# Reshaping a nanobody against a phage tail protein

The nanobody in this exercise covers a largely nonpolar surface of a phage tail protein from Erwiniaceae, where the target's N-terminus, strands, helices and loops meet. The structures are predictions, and every change in binding is a computer model's assessment of them, not a measurement.

Target sequence: MNMLWSAKNNVFIPVLMRQQYETAGWDLSDCNEASSELVVKYMGQAPVGKMRISGSNSLPQWGDIPENPAENQQSTDK

Starting nanobody: QVQLQESGGGLVQAGGSLRLSCAASGRTFSIVLMAWFRQTPGKEREFVAAIDLSDGSTLYADSVKGRLTISRGNAKNTVSLQMNVLKPDDTAVYYCAALTITRSSADFYWGQGTQVTVSS

Co-folded model of the target and the binder:
Amino acid sequence: MNMLWSAKNNVFIPVLMRQQYETAGWDLSDCNEASSELVVKYMGQAPVGKMRISGSNSLPQWGDIPENPAENQQSTDK
Amino acid sequence: QVQLQESGGGLVQAGGSLRLSCAASGRTFSIVLMAWFRQTPGKEREFVAAIDLSDGSTLYADSVKGRLTISRGNAKNTVSLQMNVLKPDDTAVYYCAALTITRSSADFYWGQGTQVTVSS
């Protein structure tokens, strides 16, 4: 299974779907191939009090949920 | 938009086998992969396995490789988890999950979970 991580969109995408999303207007220019370790750790449910964010290296990480998350789009809290 | 129903959990002795199933319903055409996670009390949900529904490719956590097998089921948008050589450490609630990707969003849906208990 080959997955991409899109830091700009805060989402994992199967590599096979990339062209379909680019055609639909998603900006996937900064996508990186996601290692199995990243997918295993960050694709699922966030820990209590955390949400998935893009880190300084454009890789997924868990960050603290802001007190007022009005400016946060693409929340991982599902 | 997407509902997931797990089945097949139960009590099994160590060394035994169990087969879990999960069926997705609702707006299932947007599902791109299905997965299993598991959770023990006091710990975070941990990834077990995933399968891409279009090409059948799989991904496994290292702790379950060679013992647990995810596969597409007979019905569309159904997956199963064959669990062999079960250990007490495999005791957990097993959750089915689906990743949906649409033009405007990517979302992760969860089932309610099924208990698997492995006794020594």

Residues are numbered sequentially along each chain, without an antibody numbering scheme. At the start, the nanobody's CDR1 loop meets target M1, M3, P14 and M43, while CDR2 reaches M1, L16, S36 and V39. CDR3 contacts the target around V11, Y21, W26 and M43, and the framework covers its stretch from V40 to P47.

Each variant is built on and compared with the template, the best design so far. Replacements are always in the nanobody.

## 1. Position 51

The first variant changes I to R at position 51, in CDR2, where isoleucine only grazes target M1. It ranks worse and is set aside. The model cannot place it reliably on the target. This position usually faces into a nanobody's core, so a charged arginine may disturb the support beneath CDR2.

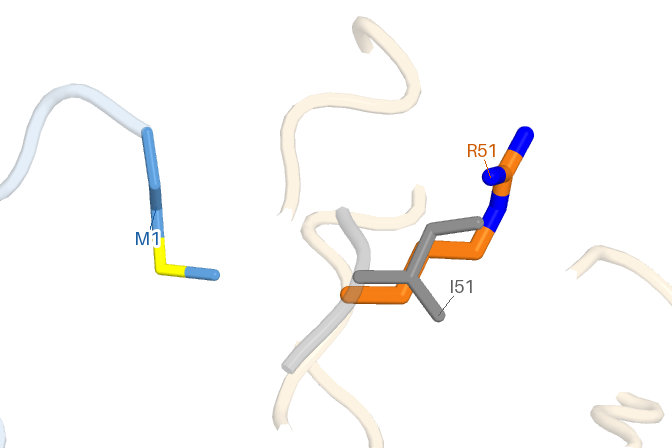
I to R at position 51 near target M1, with the old side chain gray, the new one orange and target residues blue. Here and below, any dashes link polar atoms that lie close in one sampled model; the text follows the consensus of the predictions, so the two can differ.

## 2. Position 106

In CDR3, alanine rests against target V11, and the replacement is A to P at position 106. The modelled interface improves, making this the template. Proline keeps the V11 contact, although nanobody I101 loses target I13 and nanobody W110 loses target G44. The contacts do not explain the gain; perhaps proline's ring steadies the loop.

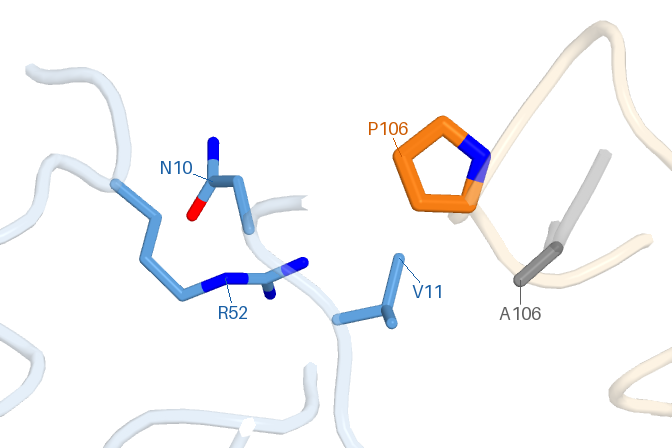
A to P at position 106, beside target N10, V11 and R52.

## 3. Positions 29 and 106

F to S at position 29 accompanies P to A at position 106. The CDR1 phenylalanine has no lasting target contact, while the proline meets target V11. Predicted affinity falls sharply, and the template stays. No dependable binding arrangement emerges. Since the starting design docked with A106, suspicion rests on the loss of F29, which probably anchors CDR1 internally.

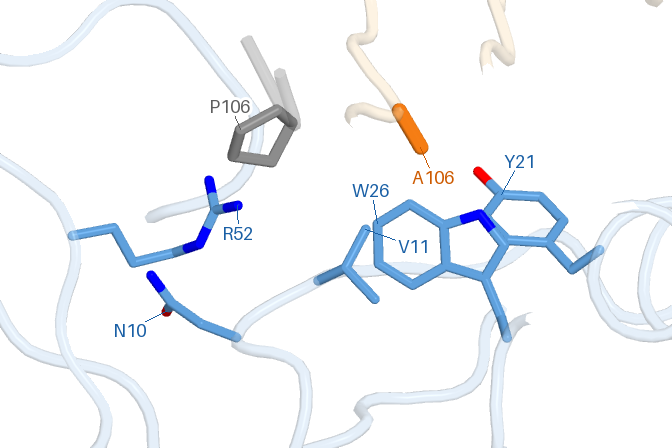
P to A at position 106, with target N10, V11, Y21, W26 and R52.

## 4. Positions 57, 58 and 108

This variant combines S to K at position 57, T to L at position 58 and F to Y at position 108. S57 touches target M1, T58 forms a backbone hydrogen bond with it, and F108 lies against target M43 and G44. The variant ranks far worse and is dropped. Its placement is uncertain. Crowding near M1 or a hydroxyl beside M43 could be responsible.

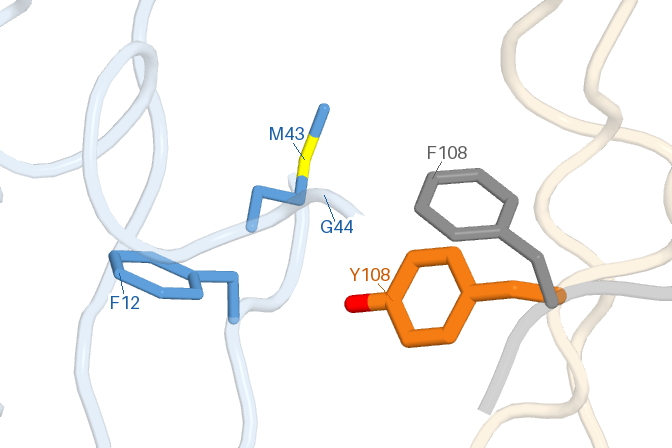
F to Y at position 108, near target F12, M43 and G44.

## 5. Positions 32, 54 and 57

The replacements are V to E at position 32, S to T at position 54 and S to N at position 57. V32 contacts target P14 and M17, S54 brushes L16 and M17, and S57 meets M1. The modelled interface deteriorates severely, so none is kept. The docking becomes unreliable. A charge against nonpolar P14 and M17 is one plausible cost.

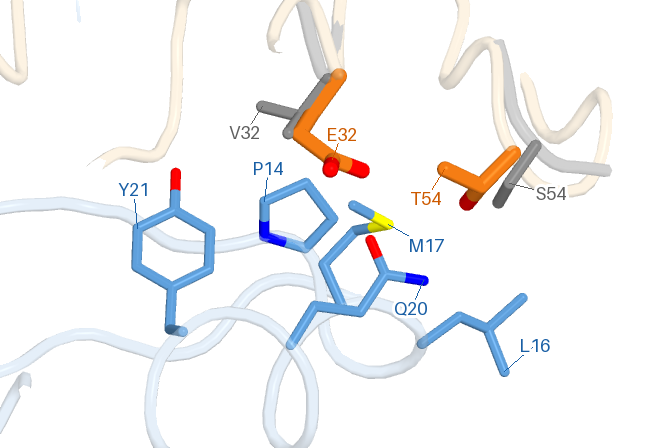
V to E at position 32 and S to T at position 54, laid onto the earlier pose near target P14, L16 and M17.

## 6. Positions 32, 52 and 57

V to E at position 32 and S to N at position 57 now join D to P at position 52. The valine meets target P14 and M17, the serine meets M1, and the aspartate skims M1, P14 and L16. Predicted affinity falls steeply, leaving the template unchanged. Again no trustworthy complex appears. The shared replacements are suspects, though proline could also distort CDR2.

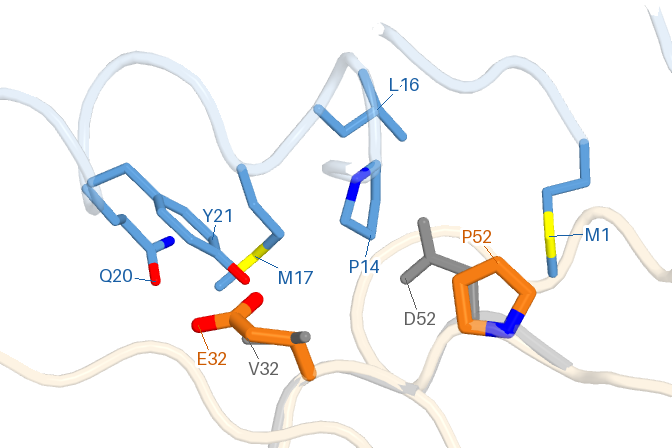
V to E at position 32 and D to P at position 52, overlaid on the earlier pose near target M1, P14, L16 and M17.

## 7. Positions 57, 59 and 102

Here S to L at position 57 comes with L to F at position 59 and T to F at position 102. S57 touches target M1, L59 spans M1, S36, V39 and V40, and T102 grazes W26. Ranking far worse, the variant is discarded. The model finds no convincing fit, possibly because the larger side chains crowd the surface.

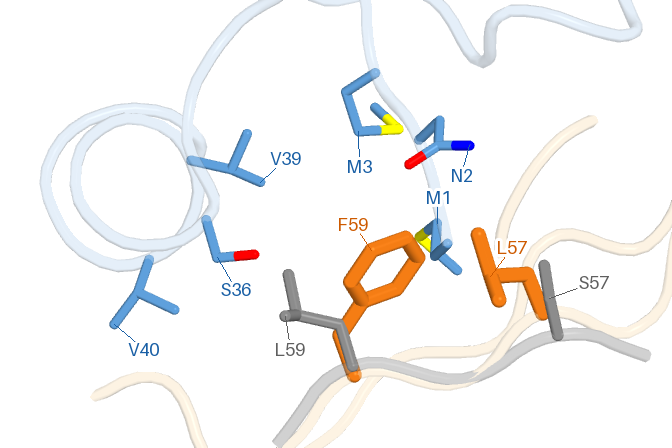
L to F at position 59 and S to L at position 57, laid onto the earlier pose near target M1, S36, V39 and V40.

## 8. Positions 53 and 103

L to W at position 53 is paired with R to K at position 103. The CDR2 leucine makes no consistent target contact, and the CDR3 arginine just reaches target W26. Predicted affinity rises, and both enter the template. W53 brushes target M17, K103 still grazes W26, and nanobody D52 settles against target M1. A snugger CDR2 may help, but neither replacement is tested alone.

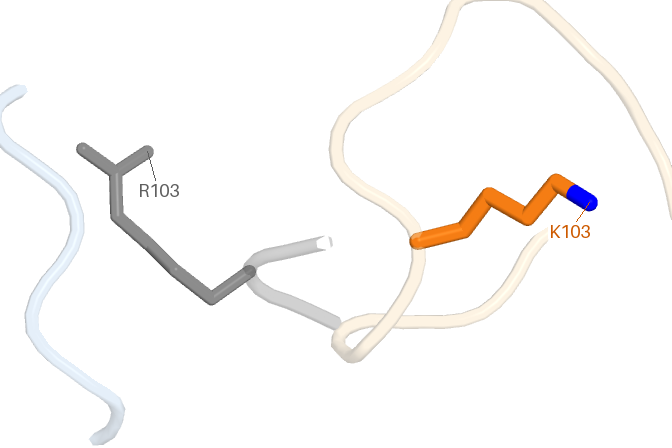
R to K at position 103, with the old binder laid onto the new pose and no target residue close enough to draw.

## 9. Positions 33 and 103

Next come L to I at position 33 and K to M at position 103. L33 nestles among target M1, M3 and P14, while K103 skims W26. The modelled interface deteriorates greatly, and the template stands. The binding geometry is unresolved. Isoleucine branches closer to the backbone than leucine and may fit poorly, though losing the lysine could also matter.

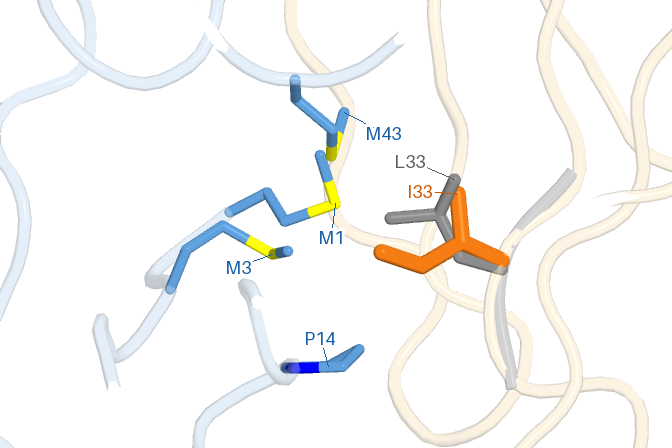
L to I at position 33, overlaid on the earlier pose with target M1, M3, P14 and M43.

## 10. Positions 52 and 103

D to Q at position 52 alters a contact with target M1, and K to V at position 103 alters a light touch on target W26. This pair ranks far worse and is not retained. With no reliable complex to inspect, the cause is unclear; glutamine may be too long beside M1, or valine may reshape CDR3.

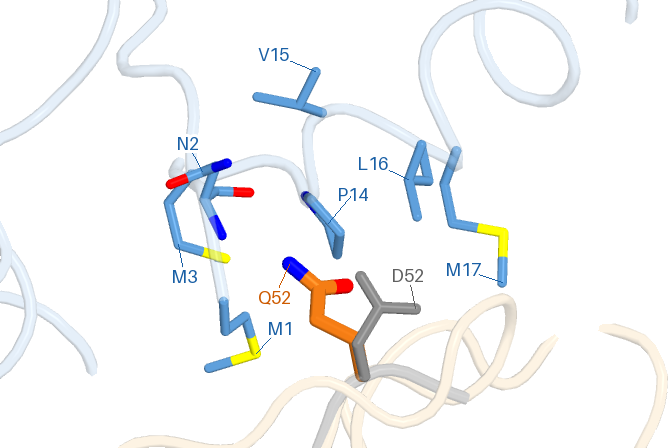
D to Q at position 52, laid onto the earlier pose near target M1, P14, L16 and M17.

## 11. Positions 104, 107 and 108

Within CDR3, the variant makes S to I at position 104, D to G at position 107 and F to L at position 108. S104 grazes target W26, D107 has no regular partner on the target, and F108 contacts M43. The modelled interface improves greatly, and this becomes the template.

L108 keeps the M43 contact, while I104 and G107 make no persistent target contacts. Nanobody W110 gains target G44 and Q45, although L33 loses target P14 and D52 loses target M1. A smaller leucine and a flexible glycine may let W110 settle closer, but the credit belongs to the set.

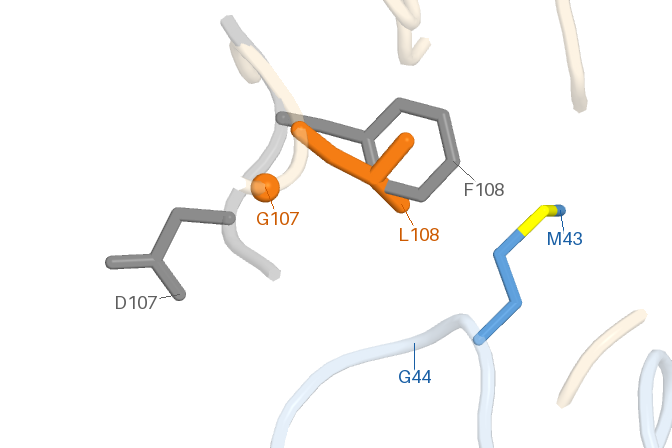
F to L at position 108 and D to G at position 107, near target M43 and G44.

## 12. Positions 55, 103 and 108

D to Y at position 55, K to F at position 103 and L to Y at position 108 all introduce aromatic rings. The old residues respectively contact target L16, brush W26 and contact M43. Predicted affinity falls a long way, so the template is kept. The placement is doubtful. Y108 also appeared in variant 4 and may suit M43 poorly, but it is never isolated.

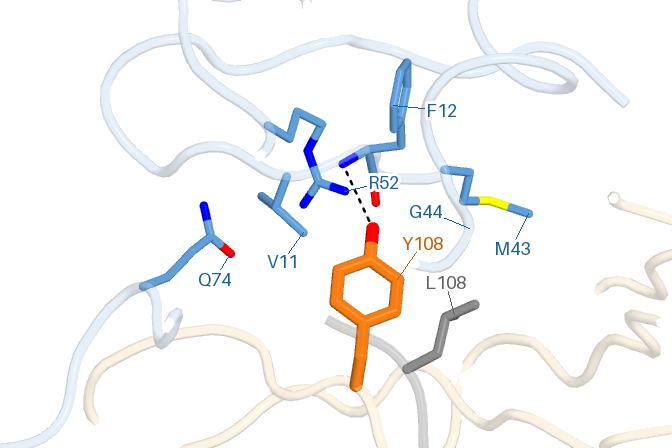
L to Y at position 108, with nearby target residues including F12, M43 and G44.

## 13. Position 33

The sole replacement is L to Y at position 33, where leucine now sits among target M1, M3 and M43. It ranks far worse and is rejected. The model cannot settle on a complex. A rigid ring with a polar tip probably fits badly among these methionines.

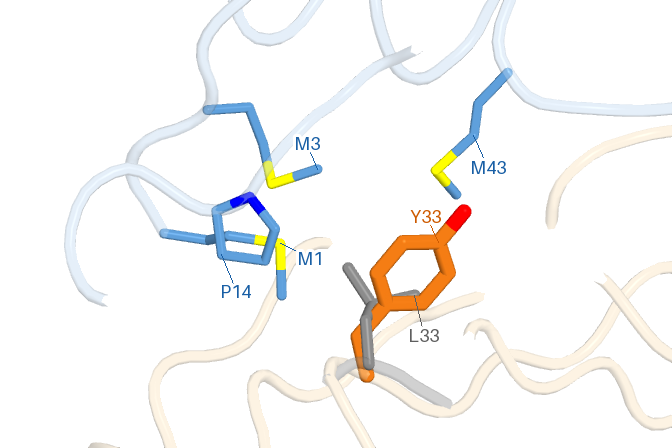
L to Y at position 33, laid onto the earlier pose with target M1, M3, P14 and M43.

## 14. Position 57

S to I at position 57 puts a nonpolar side chain where serine touches target M1. The modelled interface deteriorates markedly, and serine stays. Isoleucine still contacts M1, so the contacts do not explain the loss. This site may need serine's small size or its hydroxyl.

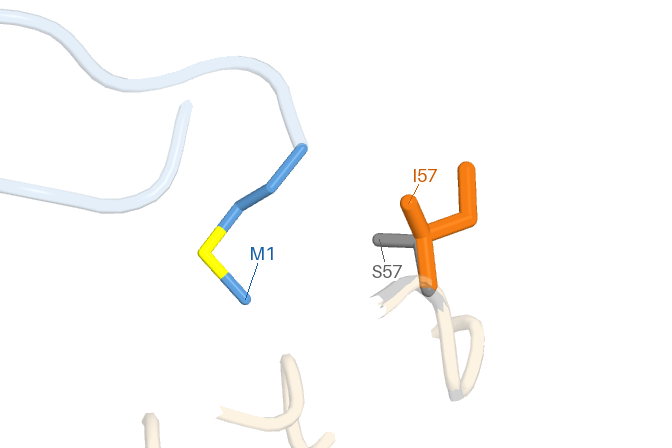
S to I at position 57, beside target M1.

## 15. Position 57

The serine touching target M1 changes again, this time S to P at position 57. Predicted affinity falls heavily, and the template holds. Proline has no sustained target contact. Its ring may bend CDR2 away from M1, and, like isoleucine, it lacks the hydroxyl.

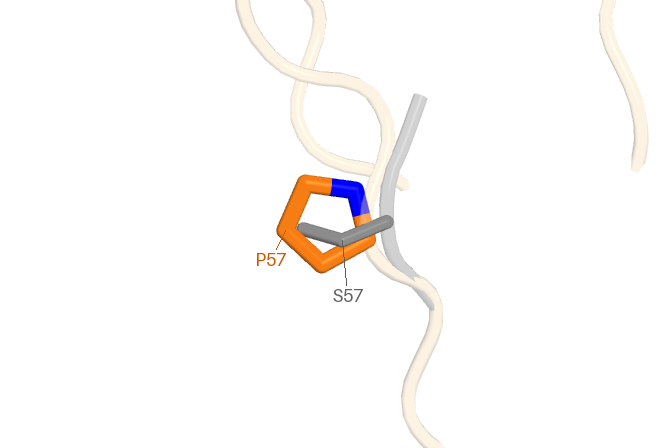
S to P at position 57, with the old binder laid onto the new pose and no target residue near enough to show.

## 16. Position 99

L to F at position 99 enlarges a CDR3 residue that lightly touches target M3, F12, P14 and Y21. The variant ranks far worse and is abandoned.

F99 presses against target M1, M3 and P14, and the nanobody shifts. Its L33 trades target M3 and M43 for P14, which its V32 loses. Framework E44 and F47 gain target V40 and M1, respectively. The ring apparently wins its contacts by displacing a better arrangement.

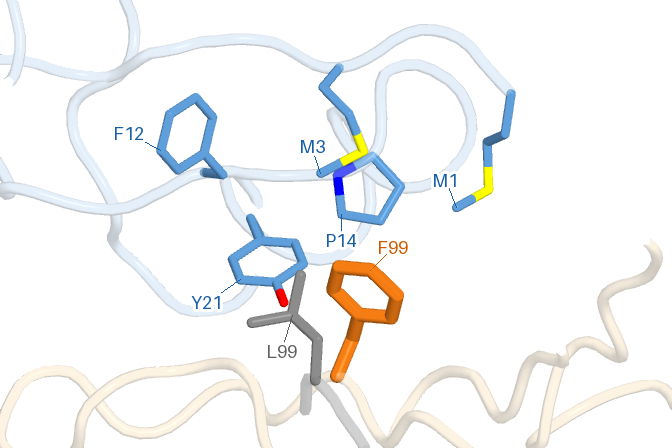
L to F at position 99, among target M1, M3, F12, P14 and Y21.

## 17. Position 33

L to W at position 33 replaces the leucine held among target M1, M3 and M43. The modelled interface deteriorates drastically, so leucine remains. No credible docking is found. Together with the tyrosine result, this suggests a space too tight for large rings.

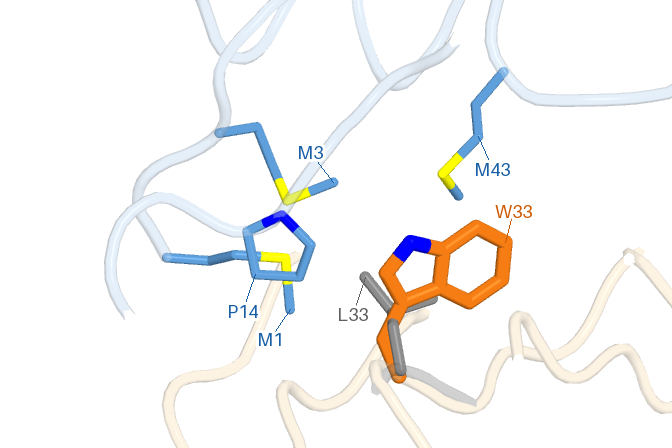
L to W at position 33, overlaid on the earlier pose with target M1, M3, P14 and M43.

## 18. Positions 57, 59 and 99

This variant joins S to Y at position 57, L to H at position 59 and L to V at position 99. S57 meets target M1, L59 covers M1, S36, V39 and V40, and L99 skims M3, F12, P14 and Y21. Predicted affinity falls sharply, and nothing carries forward. The complex is poorly defined. Bulk beside M1, polarity against the valines or a gap at position 99 could each contribute.

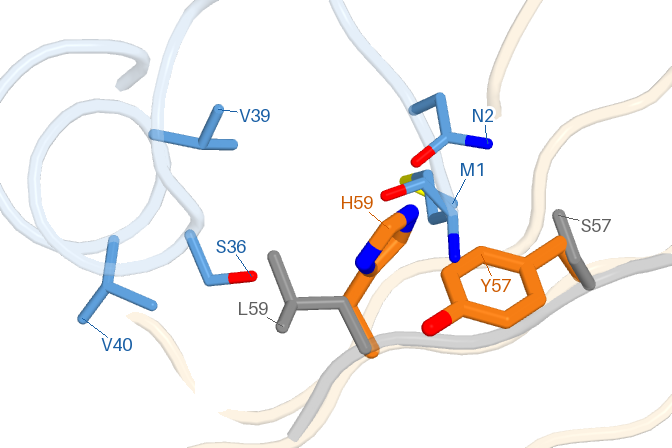
L to H at position 59 and S to Y at position 57, laid onto the earlier pose near target M1, S36, V39 and V40.

## 19. Position 50

A to L at position 50 lengthens a CDR2 side chain that rests against target M1. It ranks far worse, and the template is unchanged. L50 contacts target M43 instead, and nanobody L33 loses M1. Nanobody I101 gains target A24 but gives up its backbone hydrogen bond to W26. The leucine probably takes up room that M1 needs.

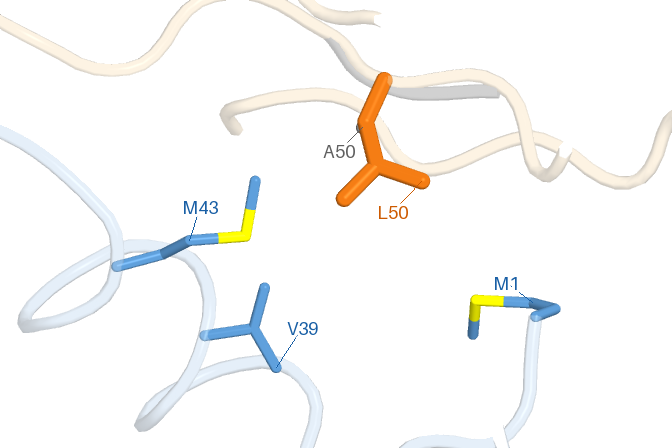
A to L at position 50, near target M1, V39 and M43.

## What the predictions favor

The best design is variant 11, which ranks far better than the start and has a confidently predicted interface. It carries W53, K103, I104, P106, G107 and L108.

Final nanobody: QVQLQESGGGLVQAGGSLRLSCAASGRTFSIVLMAWFRQTPGKEREFVAAIDWSDGSTLYADSVKGRLTISRGNAKNTVSLQMNVLKPDDTAVYYCAALTITKISPGLYWGQGTQVTVSS

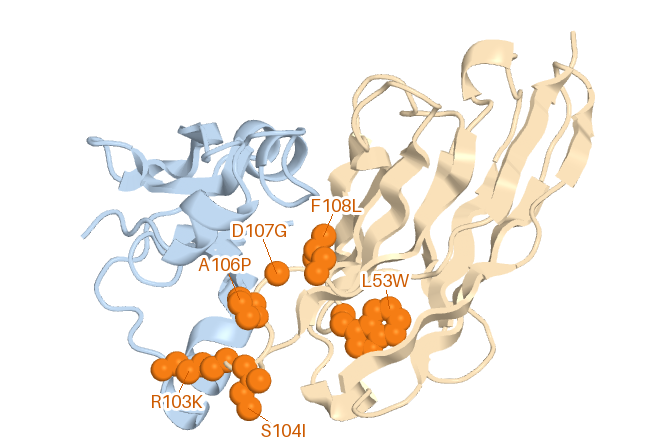
The final complex, with the target pale blue, the nanobody pale orange and side chains that differ from the start as orange spheres.

The predictions favor closely fitting side chains around target M1, M3 and M43: leucine at nanobody position 33, alanine at 50 and serine at 57. Nonpolar V32 covers target P14 and M17, and L59 links M1 to the helix bearing V39 and V40. Framework F37, F47 and W110 supply aromatic cover from target V40 to Q45, while I101 meets target Q20 and Y21 and forms a backbone hydrogen bond to W26.

In CDR3, the model favors proline at 106 and the combination of I104, G107 and L108; W53 and K103 are likewise supported only together. It disfavors large rings at 33 and 99, leucine at 50, isoleucine or proline at 57, arginine at 51 and probably the loss of F29. Evidence against a charge at 32, rings at 59 and tyrosine at 108 comes only from combined replacements. On this surface, extra nonpolar bulk near target M1 is predicted to cost more than it gains.